Scientist: The target is a DUF7683 domain-containing protein from Bacteroidota, possibly just one domain of it: METEVQRLISWFDKETDSLISEYNIEVLISLDELKTIFDPYPDDPLMYMVYDISPEIGVSLNKYFPFSFDFEKYSYQLDCFTAGT

The starting nanobody, numbered sequentially along its chain, is: QVQLVETGGGLVQTGGSLRLSCKASGRTRIIKTVGWFRQAPGKERDFVAKILWRDGSTTYADSVKGRFTISRDNASNMVYLLMNNLKPEDTAVYYCAAGVYVAGDGLRPEEYDYWGQGTQVTVSS

This is the structural model for those sequences.
């Protein structure tokens, strides 16, 4: 069975590389929808790795949920962590 | 996409201490776990310790618990292995490794995607 994960957007200050914040998106968009947007690596079909969010990807994500991107100031990525315990 | 460089190895007497450093560079935001492994001559790479990037939780091999401490400095992308009360059995090449995949327990070398070149630790009697 698949590892239970929670998926989130995390973003970092482009100047300092410091984590600014996270936003959990698990209930907002499905894995299948994420796979159409990100086109994951063949060896990562469950998207357990980190994926960069480009401005084009940001536009696609906004079709599913509202989110204020500021690509001038921040770098964004899709990440996940193990849910529970 | 990630480079790891170990430093801090050397020759030390039994009962002594060393601190190993691992500098991560490149696309370090993809790292989920950093681990230390060691390889003595004629043996496989053995798990020593790991630290999770997200919450800083640590895991140690039984043979080093209470003597070794893994820690991380987020600002500098440095991971440290403080080794106290060293024994001749700790003699090995020590490797820093980074994993980018959330699955697995992080105890086996094949779960890690990026490796440093290693630093020699020699503990004399």
């Amino acid at each position: 069975m698949e590892t239970e994960v929670q998926r989130l957007i995390s973003w970092f200050d482009k100047e300092t590389d410091s984590l600014i914040s996270e936003y959990n998106i698990e209930v907002l968009i499905s894995l299948d929808e994420l796979k159409t947007i990100f086109d994951p690596y063949p060896d990562d079909p469950l998207m357990y790795m980190v994926y960069d969010i480009s401005p084009e990807i940001g536009v696609s994500l906004n079709k599913y949920f509202p989110f204020s991107f500021d690509f001038e100031k921040y770098s964004y990525q899709l990440d996940c962590f193990t849910a529970g315990t | 996409q990630v480079q790891l460089v170990e430093t801090g190895g050397g020759l030390v007497q039994t009962g002594g201490s060393l601190r190993l450093s691992c500098k991560a560079s490149g696309r370090t935001r993809i790292i989920k776990t950093v681990g230390w492994f060691r390889q003595a001559p004629g043996k496989e790479r053995d798990f020593v310790a790991k630290i999770l990037w997200r919450d800083g939780s640590t895991t140690y091999a039984d043979s080093v618990k209470g003597r070794f401490t893994i820690s991380r400095d987020n600002a500098s992308n440095m991971v440290y292995l403080l080794m106290n009360n060293l024994k001749p059995e700790d003699t090995a090449v020590y490797y820093c490794a980074a994993g980018v995949y959330v699955a697995g327990d992080g105890l086996r070398p094949e779960e890690y995607d990026y490796w440093g070149q290693g630093t020699q630790v020699t503990v004399s009697s």

All structures and outcomes here come from a prediction model, with no binding measurements behind them.

What does Arg29Leu do? In the binder's CDR1, Arg29 rests against the target's Phe12 and forms a salt bridge with Asp17.

Colleague: The candidate ranks lower than the starting design, which remains the parent sequence. Leu29 cannot be placed reliably, but losing the charge that pairs with Asp17 is a plausible cause.

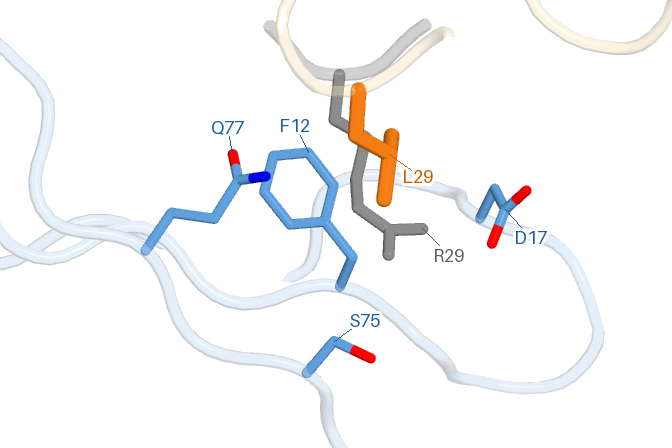
Arg29Leu is shown with target residues Phe12, Asp17, Ser75 and Gln77, with the old side chain gray, the new one orange and the target's residues blue. Only one of the repeated predictions is pictured each time, with dashes for its possible hydrogen bonds; some don't hold up in repeat predictions, and the text doesn't count them.

Scientist: What about Tyr101Arg in CDR3? The tyrosine lies against the target's Asp44, Tyr48 and Met49.

Colleague: Predicted affinity increases greatly, and this becomes the parent sequence. Arg101 keeps the contacts with Tyr48 and Met49 and reaches the target's Asp43, forming a salt bridge and a hydrogen bond to its backbone. That pairing probably outweighs a contact lost between the binder's Ala103 and Tyr48.

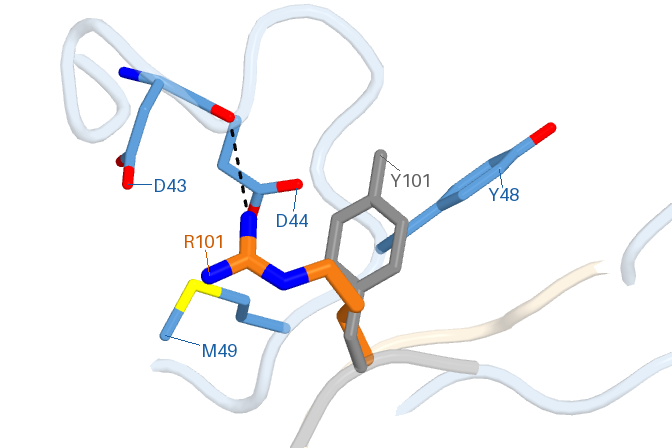
Tyr101Arg is shown with target residues Asp43, Asp44, Tyr48 and Met49.

Scientist: Lys32 in CDR1 touches the target's Met49, pairs with Asp79 and hydrogen-bonds to the Cys80 backbone. How does Lys32Ile fare?

Colleague: Computed binding goes down. Isoleucine only grazes the target's Tyr48 and Cys80. The likely cost is the missing amino group, which supplies both the salt bridge and the hydrogen bond.

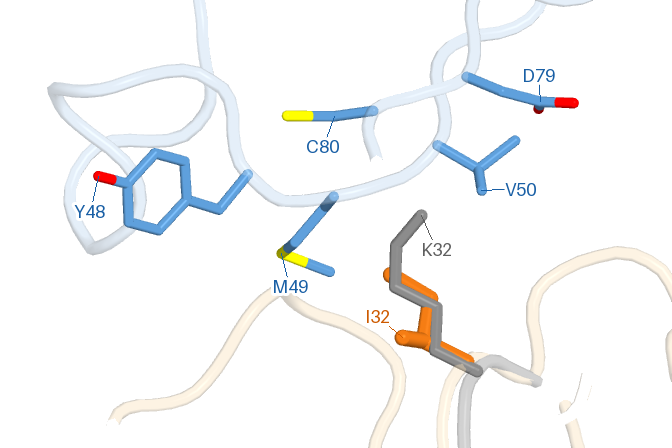
Lys32Ile appears beside target residues Tyr48, Met49, Val50, Asp79 and Cys80.

Scientist: And Arg101Asn, replacing the arginine that holds the target's Asp43 and leans on Tyr48 and Met49?

Colleague: It ranks lower. Asn101 keeps only Tyr48. The binder's Val100 and Ala103 pick up contacts with Met49 and Tyr48 respectively, but its Val102 loses a backbone hydrogen bond to Tyr48. A short, neutral side chain seems unable to replace the link to Asp43.

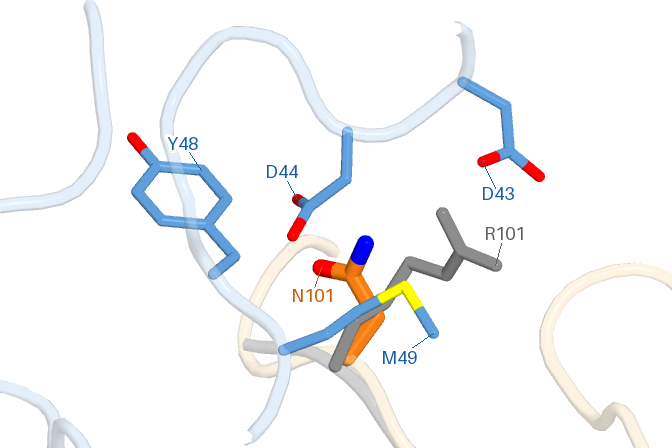
Arg101Asn is drawn with target residues Asp43, Asp44, Tyr48 and Met49.

Scientist: In CDR2, Arg54 makes a salt bridge with the target's Glu22 and sits against Phe81. What happens with Arg54Asn?

Colleague: Predicted binding is much weaker. Asparagine loses Glu22 and only brushes Phe81, which suggests that this position needs arginine's reach, its charge or both.

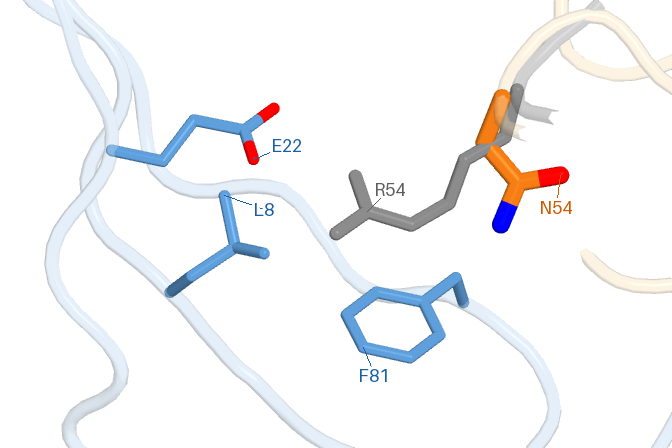
Arg54Asn is shown near target residues Leu8, Glu22 and Phe81.

Scientist: How about Arg54Ile, at that same site beside Glu22 and Phe81?

Colleague: This candidate ranks far below the parent sequence. Its modelled placement is too uncertain to read contacts from. Isoleucine could in principle suit an aromatic neighbor, but it cannot pair with Glu22, a shortcoming it shares with asparagine.

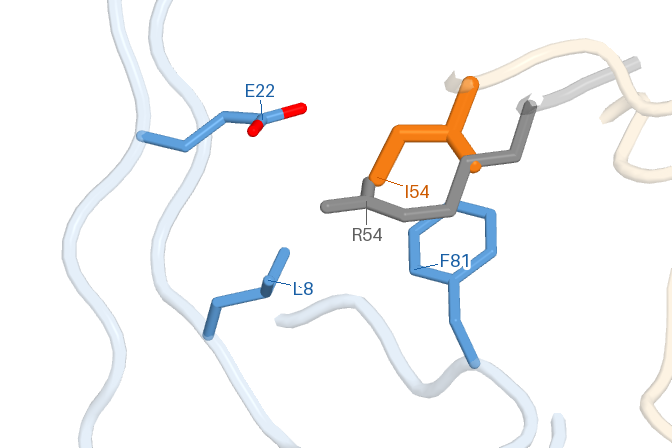
Arg54Ile is shown near target residues Leu8, Glu22 and Phe81.

Scientist: Ile30 in CDR1 nestles against the target's Val50. What does Ile30Pro do?

Colleague: It is predicted to weaken binding. Proline still touches Val50, so the contacts don't explain the drop. Its ring might restrict the loop's backbone unfavorably, though that is a guess.

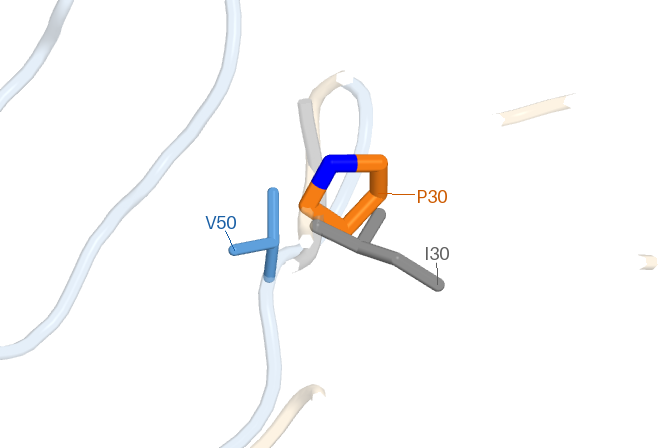
Ile30Pro appears with the target's Val50.

Scientist: Val100 in CDR3 only skims the target's Tyr48, Met49 and Val50. What comes of Val100His?

Colleague: Computed binding goes down sharply. Histidine does settle against Met49, and that contact alone gives no reason for the loss. A polar ring may fit poorly beside this largely hydrophobic patch.

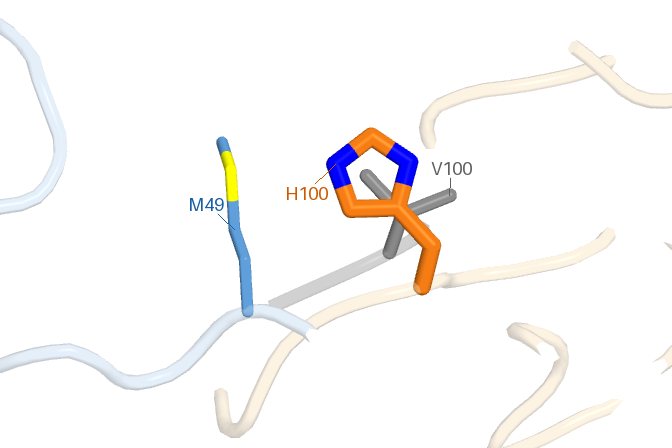
Val100His appears with the target's Met49.

Scientist: Nearby, the binder's Val102 shares a backbone-to-backbone hydrogen bond with the target's Tyr48 and lies against Tyr48 and Cys80. How does Val102Phe compare?

Colleague: It ranks far lower. Phenylalanine spreads over the target's Thr3, Val5, Tyr48, Cys80, Phe81 and Thr82, but the backbone hydrogen bond is gone. Accommodating the ring may pull the main chain out of position, at a cost the wider contact doesn't repay.

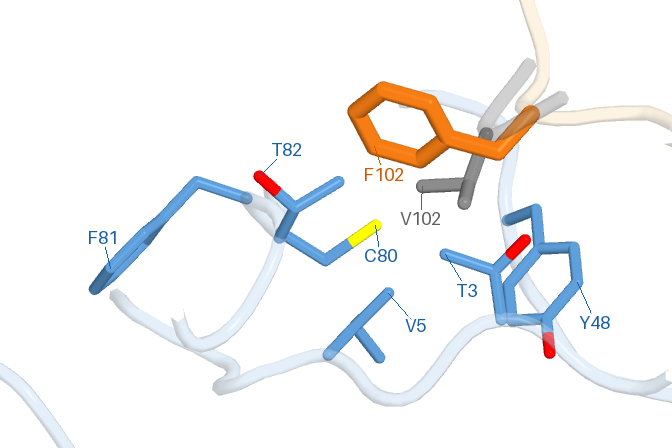
Val102Phe is drawn among target residues Thr3, Val5, Tyr48, Cys80, Phe81 and Thr82.

Scientist: What about Lys32Gly, at the lysine that engages the target's Met49, Asp79 and Cys80?

Colleague: Predicted affinity decreases steeply, and there is no dependable picture of where Gly32 sits. Like isoleucine, glycine lacks the charge for Asp79. It also removes the side chain's bulk and may loosen the backbone, which could explain the larger loss.

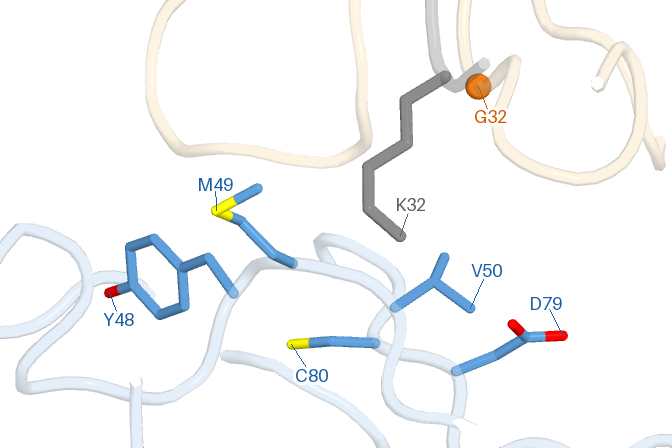
Lys32Gly is shown with target residues Tyr48, Met49, Val50, Asp79 and Cys80.

Scientist: Arg101His changes the residue that bonds to the target's Asp43 and contacts Tyr48 and Met49. Where does it land?

Colleague: Lower in the ranking than the parent sequence. His101 retains only Tyr48, which the binder's Ala103 also touches again. Histidine is shorter than arginine and mostly uncharged at neutral pH, so it probably cannot sustain the pairing with Asp43.

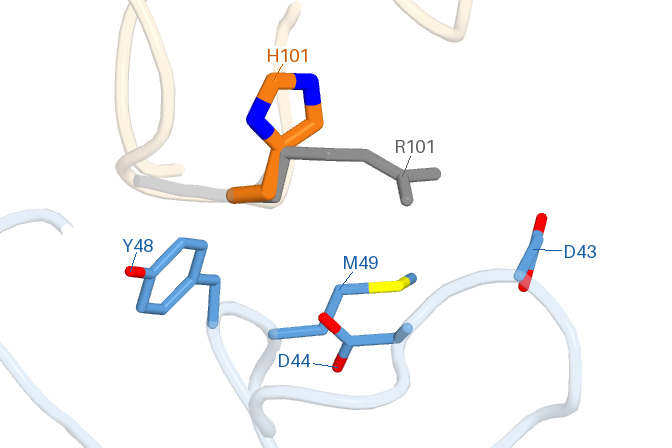
Arg101His appears beside target residues Asp43, Asp44, Tyr48 and Met49.

Scientist: Arg27 in CDR1 forms a salt bridge with the target's Asp52. What is the effect of Arg27Phe?

Colleague: Predicted binding is weaker. Phenylalanine finds no lasting contact with the target, so the mutation appears to give up a charge pair for nothing in return.

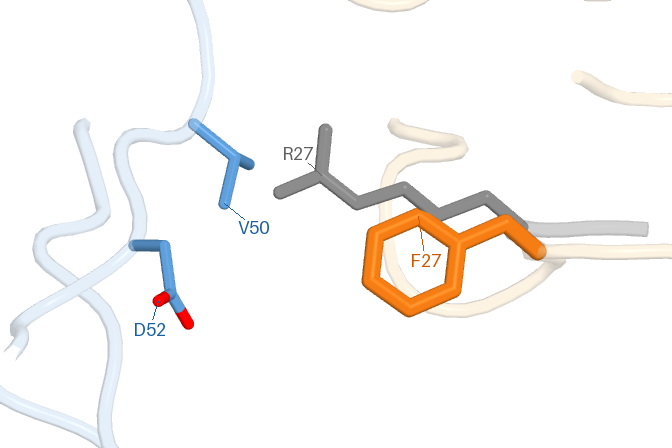
Arg27Phe is drawn with target residues Val50 and Asp52.

Scientist: And Val102Trp, where valine touches the target's Tyr48 and Cys80 and makes the backbone bond to Tyr48?

Colleague: Computed binding goes down, though less than with phenylalanine. Tryptophan lies against the target's Tyr48, Phe81 and Thr82 and hydrogen-bonds to the Cys80 backbone. Both aromatic mutations lose the backbone bond to Tyr48, their likely common fault, and tryptophan's new bond may partly compensate.

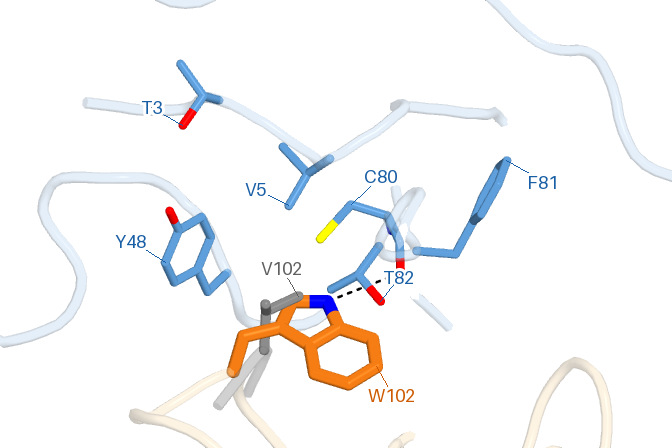
Val102Trp is drawn among target residues Thr3, Val5, Tyr48, Cys80, Phe81 and Thr82.

Scientist: How does Arg101Gln fare, given the arginine's contacts with the target's Asp43, Tyr48 and Met49?

Colleague: It is predicted to weaken binding greatly. Glutamine preserves the contacts with Tyr48 and Met49 but loses Asp43, again pointing to the charge pair as arginine's advantage. The contacts don't settle why it falls further than asparagine or histidine.

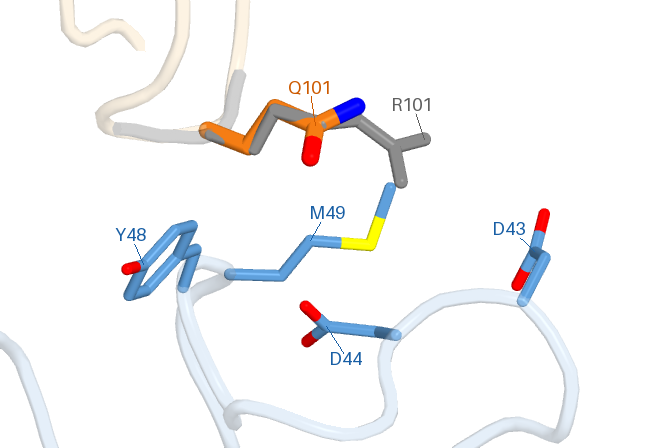
Arg101Gln is shown with target residues Asp43, Asp44, Tyr48 and Met49.

Scientist: What does Val100Ile do to that light contact with the target's Tyr48, Met49 and Val50?

Colleague: Predicted affinity is essentially unchanged, and the parent sequence keeps valine. Isoleucine rests on Met49, as histidine does. The contrast suggests that this site tolerates a branched aliphatic side chain but gains little from closer contact with Met49.

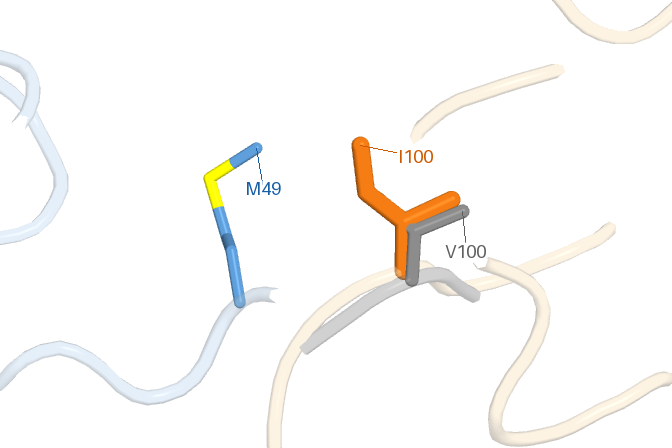
Val100Ile appears with the target's Met49.

Scientist: Asp55 in CDR2 has no consistent contact with the target. What happens with Asp55Arg?

Colleague: Computed binding goes up, and the mutation joins Tyr101Arg in the parent sequence. Arg55 forms a salt bridge with the target's Glu22 and lies against Phe81. The binder's Arg54 gains a hydrogen bond to the target's Ser10 and a contact with Leu19, while the backbone of the binder's Arg29 bonds to the target's Gln77. Reversing a negative charge near Glu22 probably helps, and those neighboring adjustments may contribute.

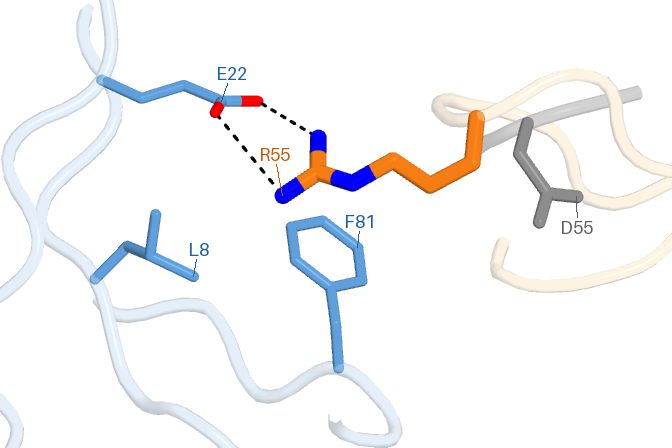
Asp55Arg is shown near target residues Leu8, Glu22 and Phe81.

Scientist: On that parent sequence, what about Arg27His, at the arginine paired with the target's Asp52?

Colleague: The candidate ranks far lower. His27 makes no stable contact. Elsewhere, the binder's Arg29 gains a hydrogen bond to the target's Ser75, and Arg54 settles against the target's Asp79, but the binder's Arg54 and Val102 both lose Phe81. The missing salt bridge is a likely cause, perhaps compounded by these shifts.

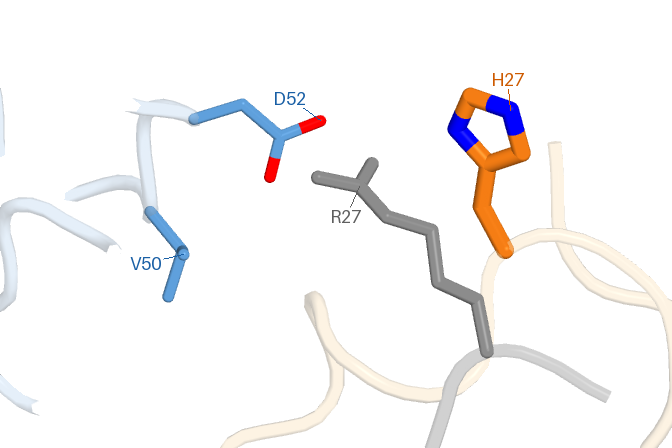
Arg27His is drawn with target residues Val50 and Asp52.

Scientist: And Arg27Glu, replacing that same partner of Asp52?

Colleague: Predicted binding is much weaker. Glu27 holds on to nothing in the target, and Asp52 may repel it. The binder's Arg29, Ile30 and Arg54 lose their respective contacts with the target's Phe12, Val50 and Ser10. Its Lys32 now touches Val50, and Arg54 meets Phe12 and pairs with the target's Asp17. This suggests that the binder shifts on the surface.

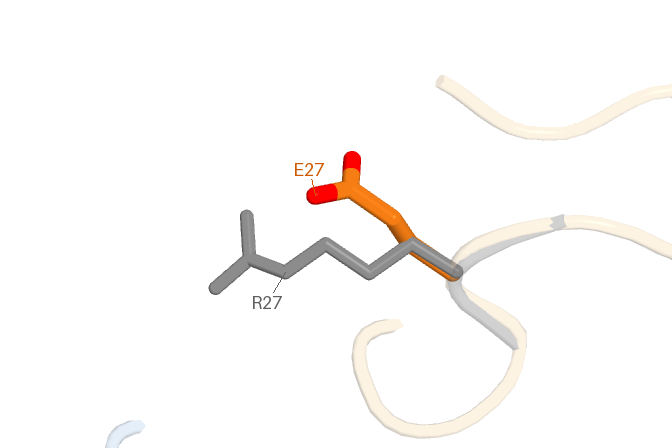
Arg27Glu is shown with the old binder laid onto the new pose, with no target residue close enough to be drawn.

Scientist: Which design ranks highest overall?

Colleague: Tyr101Arg + Asp55Arg, which has a confidently modelled interface and far stronger predicted binding than the start. Its sequence is: QVQLVETGGGLVQTGGSLRLSCKASGRTRIIKTVGWFRQAPGKERDFVAKILWRRGSTTYADSVKGRFTISRDNASNMVYLLMNNLKPEDTAVYYCAAGVRVAGDGLRPEEYDYWGQGTQVTVSS

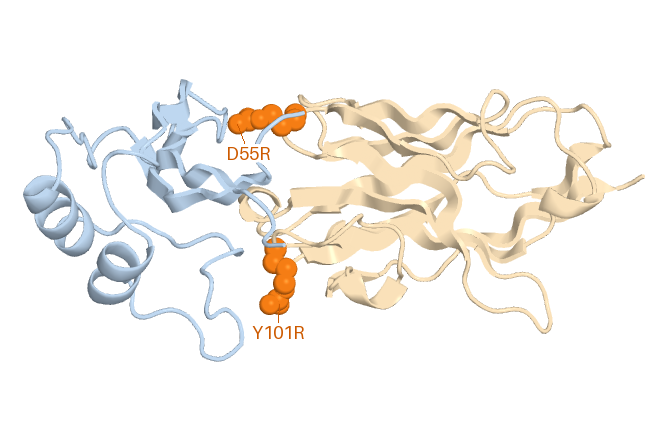
The whole final complex is shown with the target pale blue, the binder pale orange and the side chains from Tyr101Arg + Asp55Arg as orange spheres.

Scientist: So what does this target want from a binder?

Colleague: The predictions favor long, positively charged side chains placed where they can reach the target's acidic residues. From binder to target, Arg27 pairs with Asp52, Arg29 with Asp17, Lys32 with Asp79, Arg54 with Glu22 and Asp79, Arg55 with Glu22, and Arg101 with Asp43. Most also rest on aromatic or hydrophobic target residues, such as Phe12, Tyr48, Met49 and Phe81, so their length probably matters along with their charge.

Between those pairs, the predictions favor modest aliphatic side chains on the binder: isoleucine at 30 against the target's Val50, valine or isoleucine at 100, and valine at 102, where the backbone bonds to Tyr48. They argue against neutral or acidic replacements for the charged anchors, proline at 30, histidine at 100 and bulky aromatics at 102, even when the new residue touches more of the target.